The target is the ATP-dependent Clp protease adaptor ClpS from a Bacteroidota bacterium.

Target sequence: MNEESGKKELSRQEKGNDDRGWSLILHNDDHHTFDFVIGSLMEVLDHSAEQAEQCAFIAHTKGKCLVKKGHRDALLHQQGELARKGLVVSMKS

Starting nanobody, numbered sequentially along the chain: QVQLVESGGGLVQPGRSLRLSCAASGYTLSNAIVAWYRQAPGKQRELVASILSFGGTYYADSVKGRFTISRDNGKNTVYLQMNSLKPEDTAVYYCNVIERGYWGQGTQVTVSS

Predicted structure:
């Protein structure tokens, strides 16, 4: 059960209500190179190169990766930017 | 033109160690995402360990603390050190360059009394 490596730094306890409890999930796809995915995560989510590579790796090997937690409206904007690049992303509360 | 050649497998008793090697020709491993997978008879292939381009590592829970992946850029080789081997580790072990989909032919590891 190798699920959680990309999520550790994002799993802190938060006092907010449901507005802060949202997660952005990247899903594996067969259409983009690792470099494209990494660049997209760095550009849109402000990931470091290491963080973006780890997320791309997890999405590839596990089918999906949590890439960001935060407020609903900010994540909706970022979801839209990633989707316009052709990446498959979803949100979860 | 790209070849990945695994070596170092064999038959060992439980509790012993083996070191697997994955040597590449036609491709440079120093910045690659390299993984070891294994497949036991009748089971699906599973990820065992990986080393990422920046040196980060990942391990399956079943091998964490017992296996160590490393890279020797001077030899264009990735290693899997397997300590405290168990019968459950019996499998064919494959080297893989994840971002390119290159696979080796595999090396058999058998852990048996």
């Amino acid at each position: 059960m190798n699920e959680e490596s990309g999520k550790k730094e994002l799993s802190r306890q938060e006092k907010g209500n449901d507005d802060r409890g949202w997660s952005l999930i990247l899903h594996n796809d067969d259409h983009h190179t690792f470099d494209f995915v990494i660049g997209s995560l760095m550009e849109v989510l402000d990931h470091s190169a290491e963080q973006a590579e780890q997320c791309a790796f997890i999405a590839h090997t596990k089918g999906k990766c949590l890439v960001k937690k935060g407020h609903r409206d900010a994540l909706l904007h970022q979801q839209g930017e990633l989707a316009r690049k052709g990446l498959v992303v979803s949100m979860k509360s | 033109q790209v070849q990945l050649v695994e070596s170092g497998g064999g038959l060992v008793q439980p509790g012993r160690s083996l070191r697997l090697s994955c040597a590449a020709s036609g491709y440079t491993l120093s910045n690659a995402i390299v993984a070891w997978y294994r497949q036991a008879p009748g089971k699906q292939r599973e990820l065992v360990a990986s080393i990422l381009s920046f040196g980060g590592t990942y391990y399956a829970d079943s091998v964490k603390g017992r296996f160590t992946i490393s890279r020797d850029n001077g030899k264009n080789t990735v290693y899997l050190q397997m300590n405290s081997l168990k019968p459950e580790d019996t499998a064919v072990y494959y080297c893989n360059v994840i971002e390119r989909g290159y696979w080796g032919q595999g090396t058999q590891v058998t852990v048996s009394s």

All structures and outcomes here are computational predictions of the binding interface, not measurements.

## Design 1: L52D

The binder is altered by L52D, and its predicted grip on the target is greatly loosened. Leu52, in CDR2, lies against the target's Glu53, Gln54 and Phe57. The mutant has no reliable pose, plausibly because aspartate removes nonpolar surface and brings a negative charge near that glutamate.

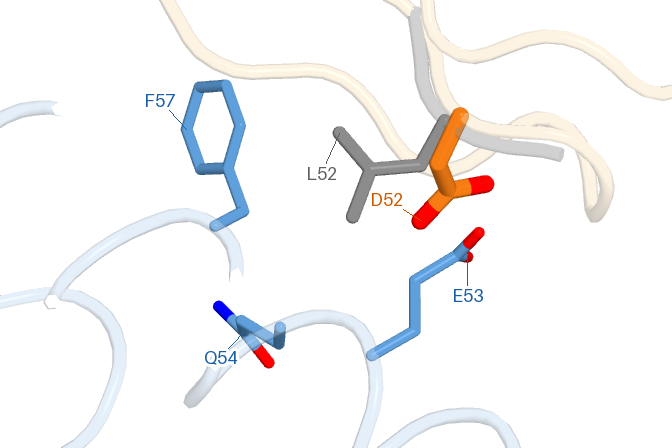
L52D laid onto the parent's pose beside target Glu53, Gln54 and Phe57, with the old side chain gray, the new one orange and target residues blue. Only one of the repeated predictions is pictured each time, with dashes for its possible hydrogen bonds; the text counts only contacts that most of the models share.

## Design 2: F54V

The F54V variant is predicted to bind far less tightly than the parent sequence. Phe54, also in CDR2, covers the target's Ala49, Glu50 and Glu53. Valine offers less surface, which may matter in this version of the loop, but the modelled complex is too uncertain to tell.

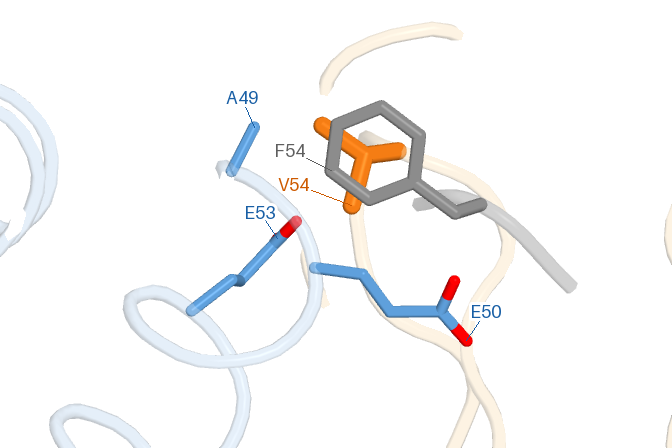
F54V with target Ala49, Glu50 and Glu53.

## Design 3: S50N

Compared with the parent sequence, the binder carrying S50N shows a large loss of predicted affinity. Ser50 of CDR2 rests against the target's Phe57. No dependable pose emerges with asparagine, whose larger amide may crowd the ring.

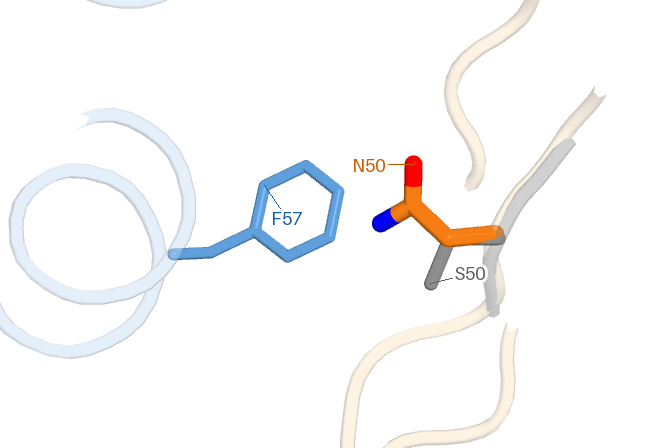
S50N laid onto the parent's pose beside target Phe57.

## Design 4: I98L

The mutation I98L weakens the predicted hold. Ile98, in CDR3, meets the target's Phe34, Phe57 and His60, whereas the leucine variant cannot be placed with confidence. The two residues are isomers, so shape seems to matter here as well as hydrophobicity.

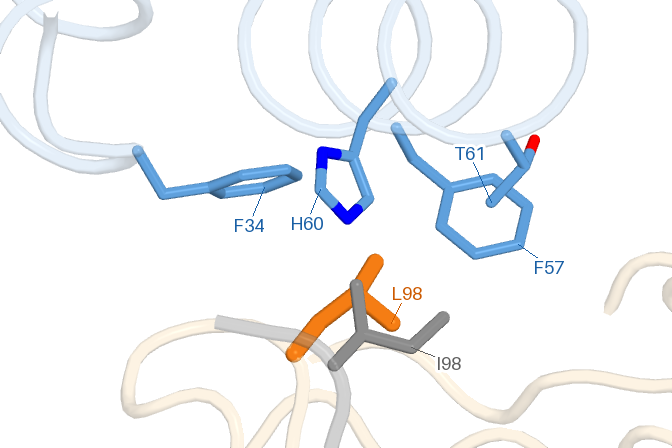
I98L with target Phe34, Phe57, His60 and Thr61.

## Design 5: S50W + L52R + I98S

The S50W + L52R + I98S variant is expected to bind much more weakly than the parent sequence. All three original residues touch the target's Phe57, and the pose becomes uncertain without them. Added bulk, a new charge or lost nonpolar surface could each be responsible.

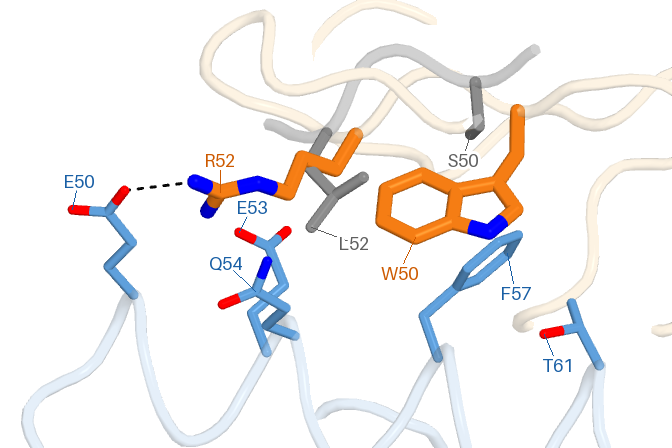
L52R and S50W with target Glu50, Glu53, Gln54, Phe57 and Thr61.

## Design 6: S53G + Y58I + E99T

With S53G + Y58I + E99T, predicted affinity falls steeply. In the parent sequence, Ser53 hydrogen-bonds to target Glu53, Tyr58 touches target Phe57 and hydrogen-bonds to Lys62, and Glu99 leans on target Phe34. The mutations remove both hydroxyl groups and shorten residue 99, but no trustworthy pose is available to separate their effects.

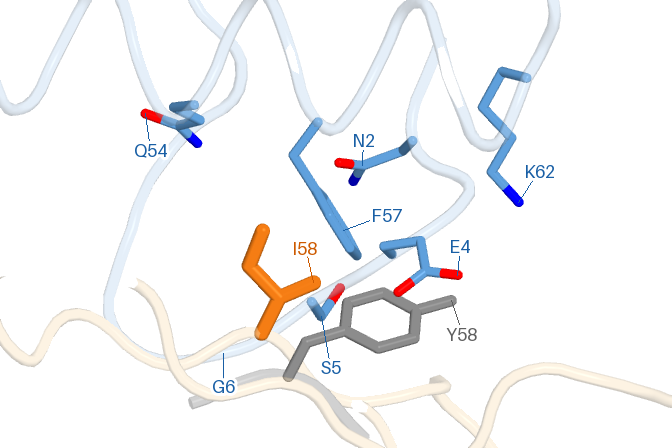
Y58I with nearby target residues, including Gln54, Phe57 and Lys62.

## Design 7: S50Y + S53G + F54D

Introducing S50Y + S53G + F54D greatly loosens the modelled grip. The binding geometry is unresolved. Tyrosine may crowd the target's Phe57, glycine gives up serine's side-chain hydrogen bond, and aspartate could repel the target's Glu50 and Glu53.

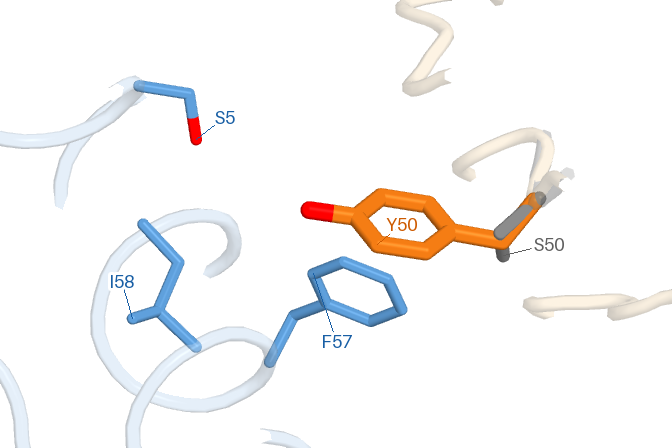
S50Y laid onto the parent's pose beside target Ser5, Phe57 and Ile58.

## Design 8: E99Y

The E99Y variant is predicted to bind far more weakly than the parent sequence. Glu99, in CDR3, touches the target's Phe34. A ring might seem a natural partner for it, yet tyrosine yields no credible pose, and the contacts do not say why.

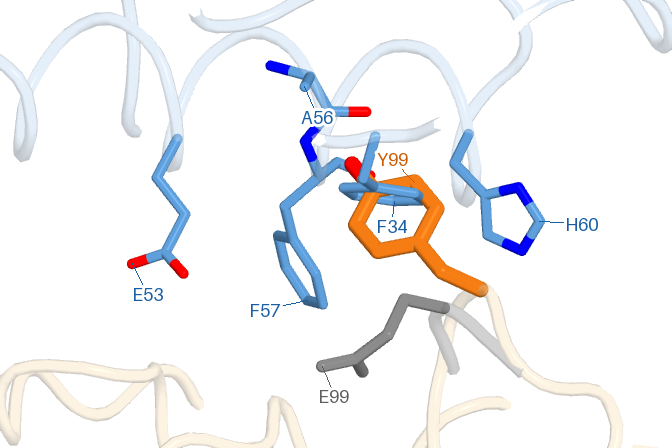
E99Y laid onto the parent's pose beside target Phe34, Glu53, Ala56, Phe57 and His60.

## Design 9: S53R

Relative to the parent sequence, S53R brings a gain in predicted affinity. Serine's side chain hydrogen-bonds to the target's Glu53, while arginine forms salt bridges with both Glu53 and Asp35. The backbone hydrogen bond to Glu53 survives, and the binder's Phe54 adds its own. A long, positive side chain appears well matched to these acids. This design becomes the parent sequence.

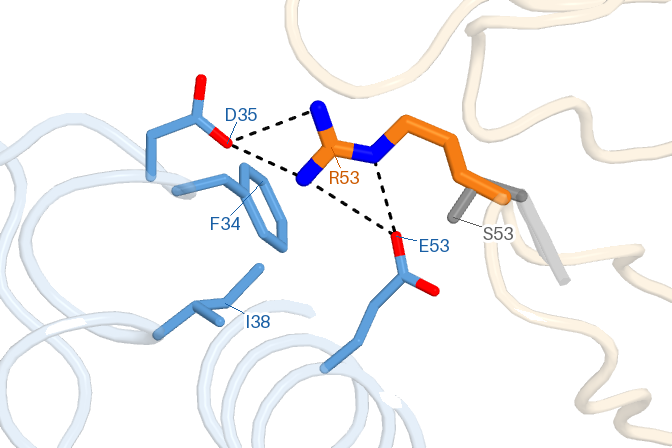
S53R with target Phe34, Asp35, Ile38 and Glu53.

## Design 10: L52H + I98L + E99M

The binder is altered by L52H + I98L + E99M, and its predicted hold weakens sharply. The original residues together cover the target's Phe34, Glu53, Phe57 and His60, and their replacements leave the pose in doubt. I98L is unfavorable alone in design 4, but its share here is unknown.

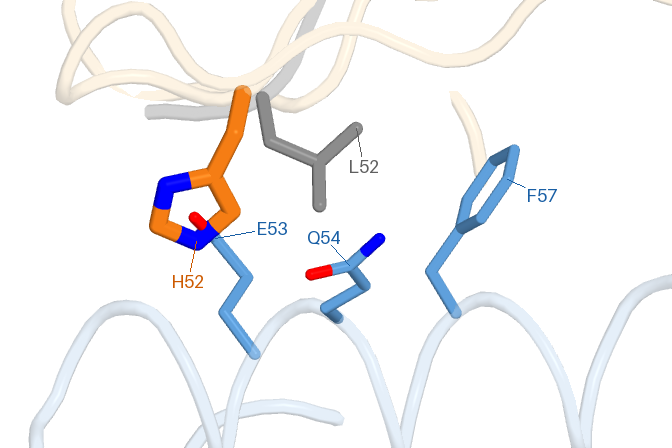
L52H laid onto the parent's pose beside target Glu53, Gln54 and Phe57.

## Design 11: I98P

The I98P variant is expected to bind less tightly than the parent sequence. Proline keeps isoleucine's contact with the target's Phe34 but no longer reaches Phe57 or His60. In this setting, its compact ring seems to cover too little of the aromatic patch.

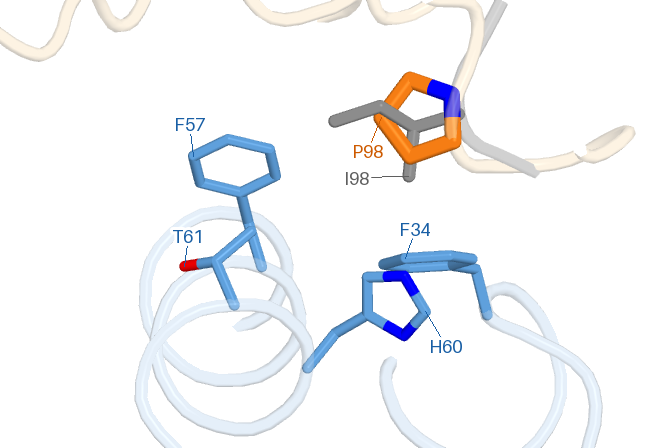
I98P with target Phe34, Phe57, His60 and Thr61.

## Design 12: R53I

Compared with the parent sequence, R53I shows a loss of predicted affinity. Isoleucine retains the backbone hydrogen bond to target Glu53 but cannot form salt bridges with it or Asp35. The binder's Ile98 also loses touch with target Phe34. The result supports the inference that arginine's charge is useful here.

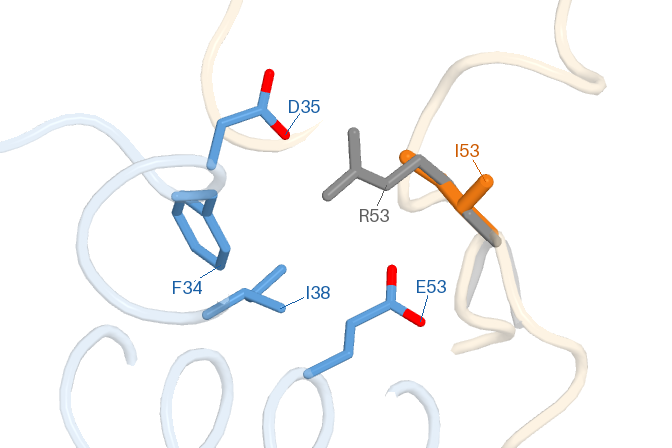
R53I with target Phe34, Asp35, Ile38 and Glu53.

## Design 13: F54G

The mutation F54G loosens the computed grip. Phe54 lies over the target's Ala49, Glu50 and Glu53, with a backbone hydrogen bond to the last. Glycine gives no reliable pose, perhaps because it offers no side chain for packing and makes the loop more flexible.

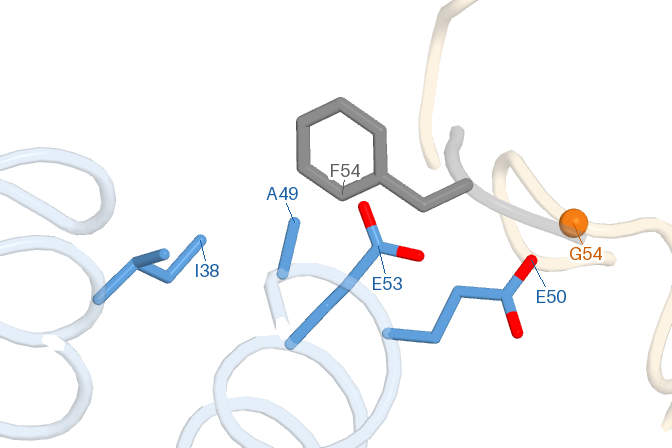
F54G with target Ile38, Ala49, Glu50 and Glu53.

## Design 14: I33M + T57R + I98P

The I33M + T57R + I98P variant is predicted to bind more tightly than the parent sequence. In CDR1, Met33 keeps isoleucine's contacts with target Phe34 and Glu53 but leaves Phe57. The binder's Arg57, like the threonine before it, only grazes target Gln54. Pro98 touches target Phe34 and Phe57 but not His60. Elsewhere, the binder's Tyr58 loses its contacts with Phe57 and Lys62, and Glu99 parts from Phe34.

These contacts do not explain the gain. Since I98P alone is unfavorable, one or both companion mutations evidently more than compensate. All three are carried into the new parent sequence.

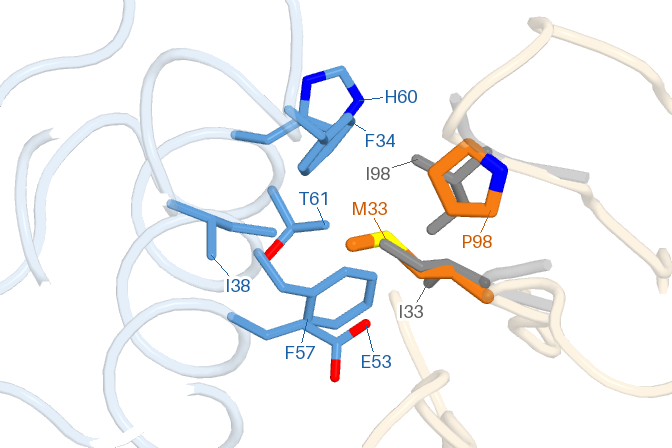
I33M and I98P with target Phe34, Ile38, Glu53, Phe57, His60 and Thr61.

## Design 15: M33I + R53G + P98I

With M33I + R53G + P98I, predicted affinity drops below that of the parent sequence. Ile33 regains target Phe57 and Ile98 regains His60, while the binder's Tyr58 and Glu99 return to Phe57 and Phe34, respectively. Gly53 keeps the backbone hydrogen bond but forfeits the salt bridges. Their loss may outweigh the restored packing, consistent with design 12, although this design does not isolate it.

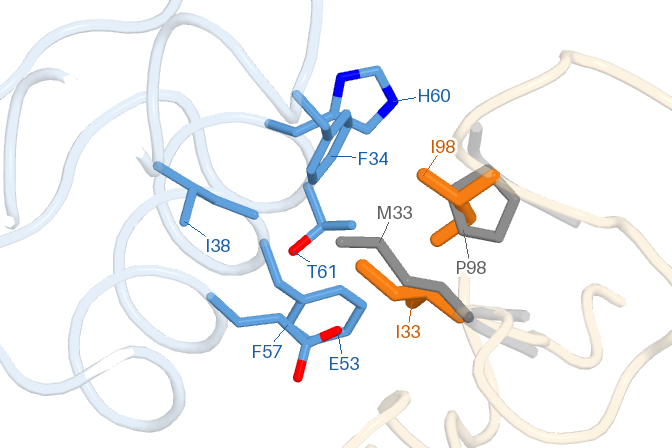
M33I and P98I with target Phe34, Ile38, Glu53, Phe57, His60 and Thr61.

## Design 16: A35F

Introducing A35F greatly weakens the predicted hold. Ala35, in CDR1, only brushes the target's Phe57, whereas phenylalanine presses against both Phe34 and Phe57. The pose shifts: the binder's Tyr58 meets Phe57, but framework residue Leu47 leaves target Thr61, and Leu52 leaves target Gln54. The ring probably acts as a wedge, making local contacts at the expense of the overall fit.

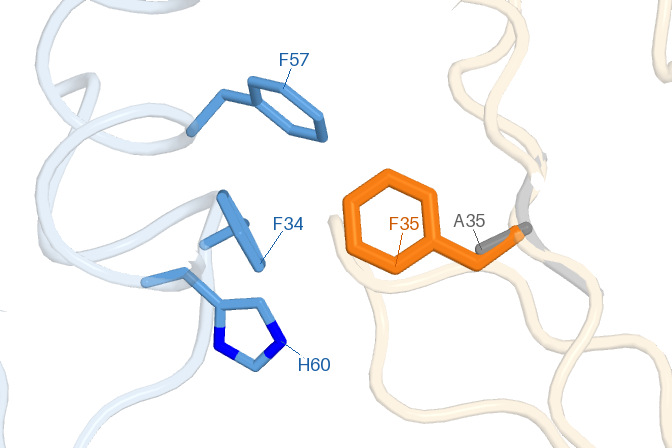
A35F with target Phe34, Phe57 and His60, the old binder laid onto the new pose.

## Design 17: L52F

The L52F variant is expected to bind less tightly than the parent sequence. Phenylalanine meets the same target residues as leucine: Glu53, Gln54 and Phe57. The binder's Met33 gains Phe57 and Glu99 gains Phe34, but Leu47 loses Thr61 and Phe54 loses Glu50. The larger side chain may unsettle the edges of the interface.

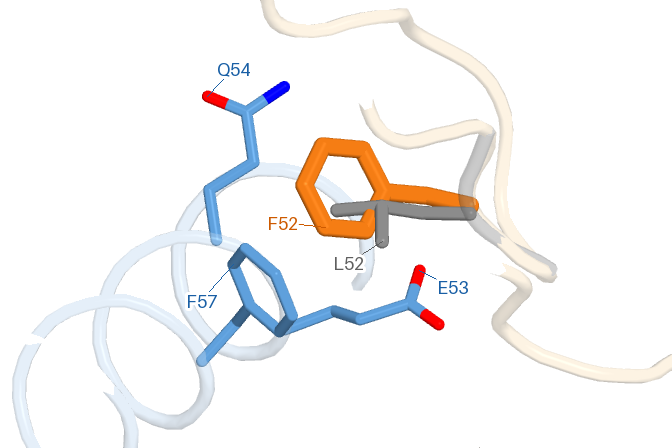
L52F with target Glu53, Gln54 and Phe57, the old binder laid onto the new pose.

## Design 18: S50Q + L52R + P98V

Against the parent sequence, S50Q + L52R + P98V shows a large loss of predicted affinity. Each replaced residue touches the target's Phe57, and no convincing pose remains. Larger polar groups at binder positions 50 and 52 may suit that ring poorly, though no single mutation can be blamed.

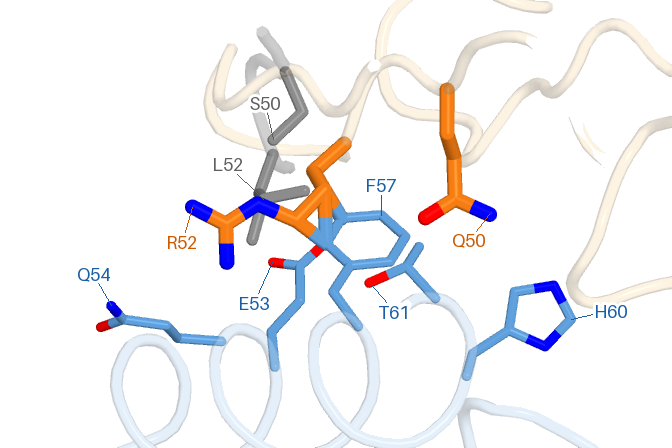
L52R and S50Q with target Glu53, Gln54, Phe57, His60 and Thr61.

## Design 19: F54V

The binder is altered by F54V, and its predicted grip tightens. Valine preserves phenylalanine's contacts with target Ala49, Glu50 and Glu53, including the backbone hydrogen bond. The binder's Arg53 now also packs against Glu53, and its Gly55 gains backbone hydrogen bonds to target Glu53 and Gln54. The smaller residue may let CDR2 settle closer to the helix.

The same mutation is strongly unfavorable in design 2, so its effect depends on the intervening changes, possibly on Arg53 anchoring the loop. Here it is kept.

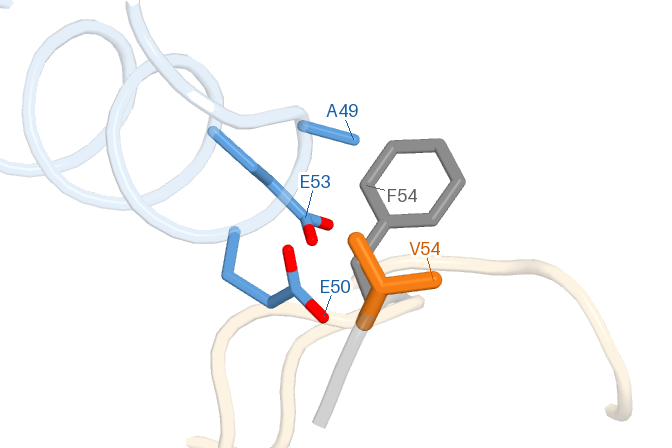
F54V with target Ala49, Glu50 and Glu53.

## The final design and the target's preferences

Design 19 is the best overall, carrying I33M + S53R + F54V + T57R + I98P. It has a confidently modelled interface and is predicted to bind far more tightly than the starting nanobody.

Final sequence: QVQLVESGGGLVQPGRSLRLSCAASGYTLSNAMVAWYRQAPGKQRELVASILRVGGRYYADSVKGRFTISRDNGKNTVYLQMNSLKPEDTAVYYCNVPERGYWGQGTQVTVSS

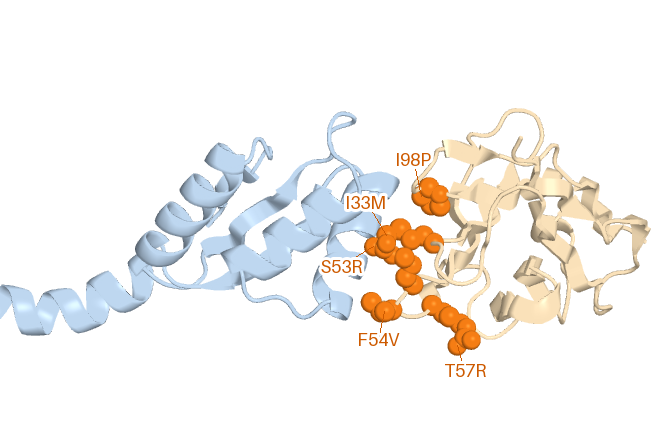
The whole final complex, with the target pale blue, the binder pale orange and side chains that differ from the start as orange spheres.

The target offers a helical surface with aromatic Phe34 and Phe57 beside acidic Asp35 and Glu53. At the acids, the predictions favor arginine at binder position 53. They also favor a modest nonpolar residue at 54, with valine preferred only in the later background, where the backbone of binder residues 53 to 55 hydrogen-bonds to the helix.

Around the target's Phe57, the predictions favor small residues at binder positions 35 and 50 and leucine at 52, with Leu47 bridging to target Thr61. The binder's Met33 and Pro98 cover Phe34, but are supported only as a set with Arg57. Its Glu99 also touches Phe34 and sits near the like charge of Asp35, yet no tested replacement improves a design.

The predictions argue against bulk at binder positions 35 and 50, charged or aromatic residues at 52, removing the positive charge at 53, and glycine at 54. Around this target's aromatic patch, they favor a close fit over added contacts.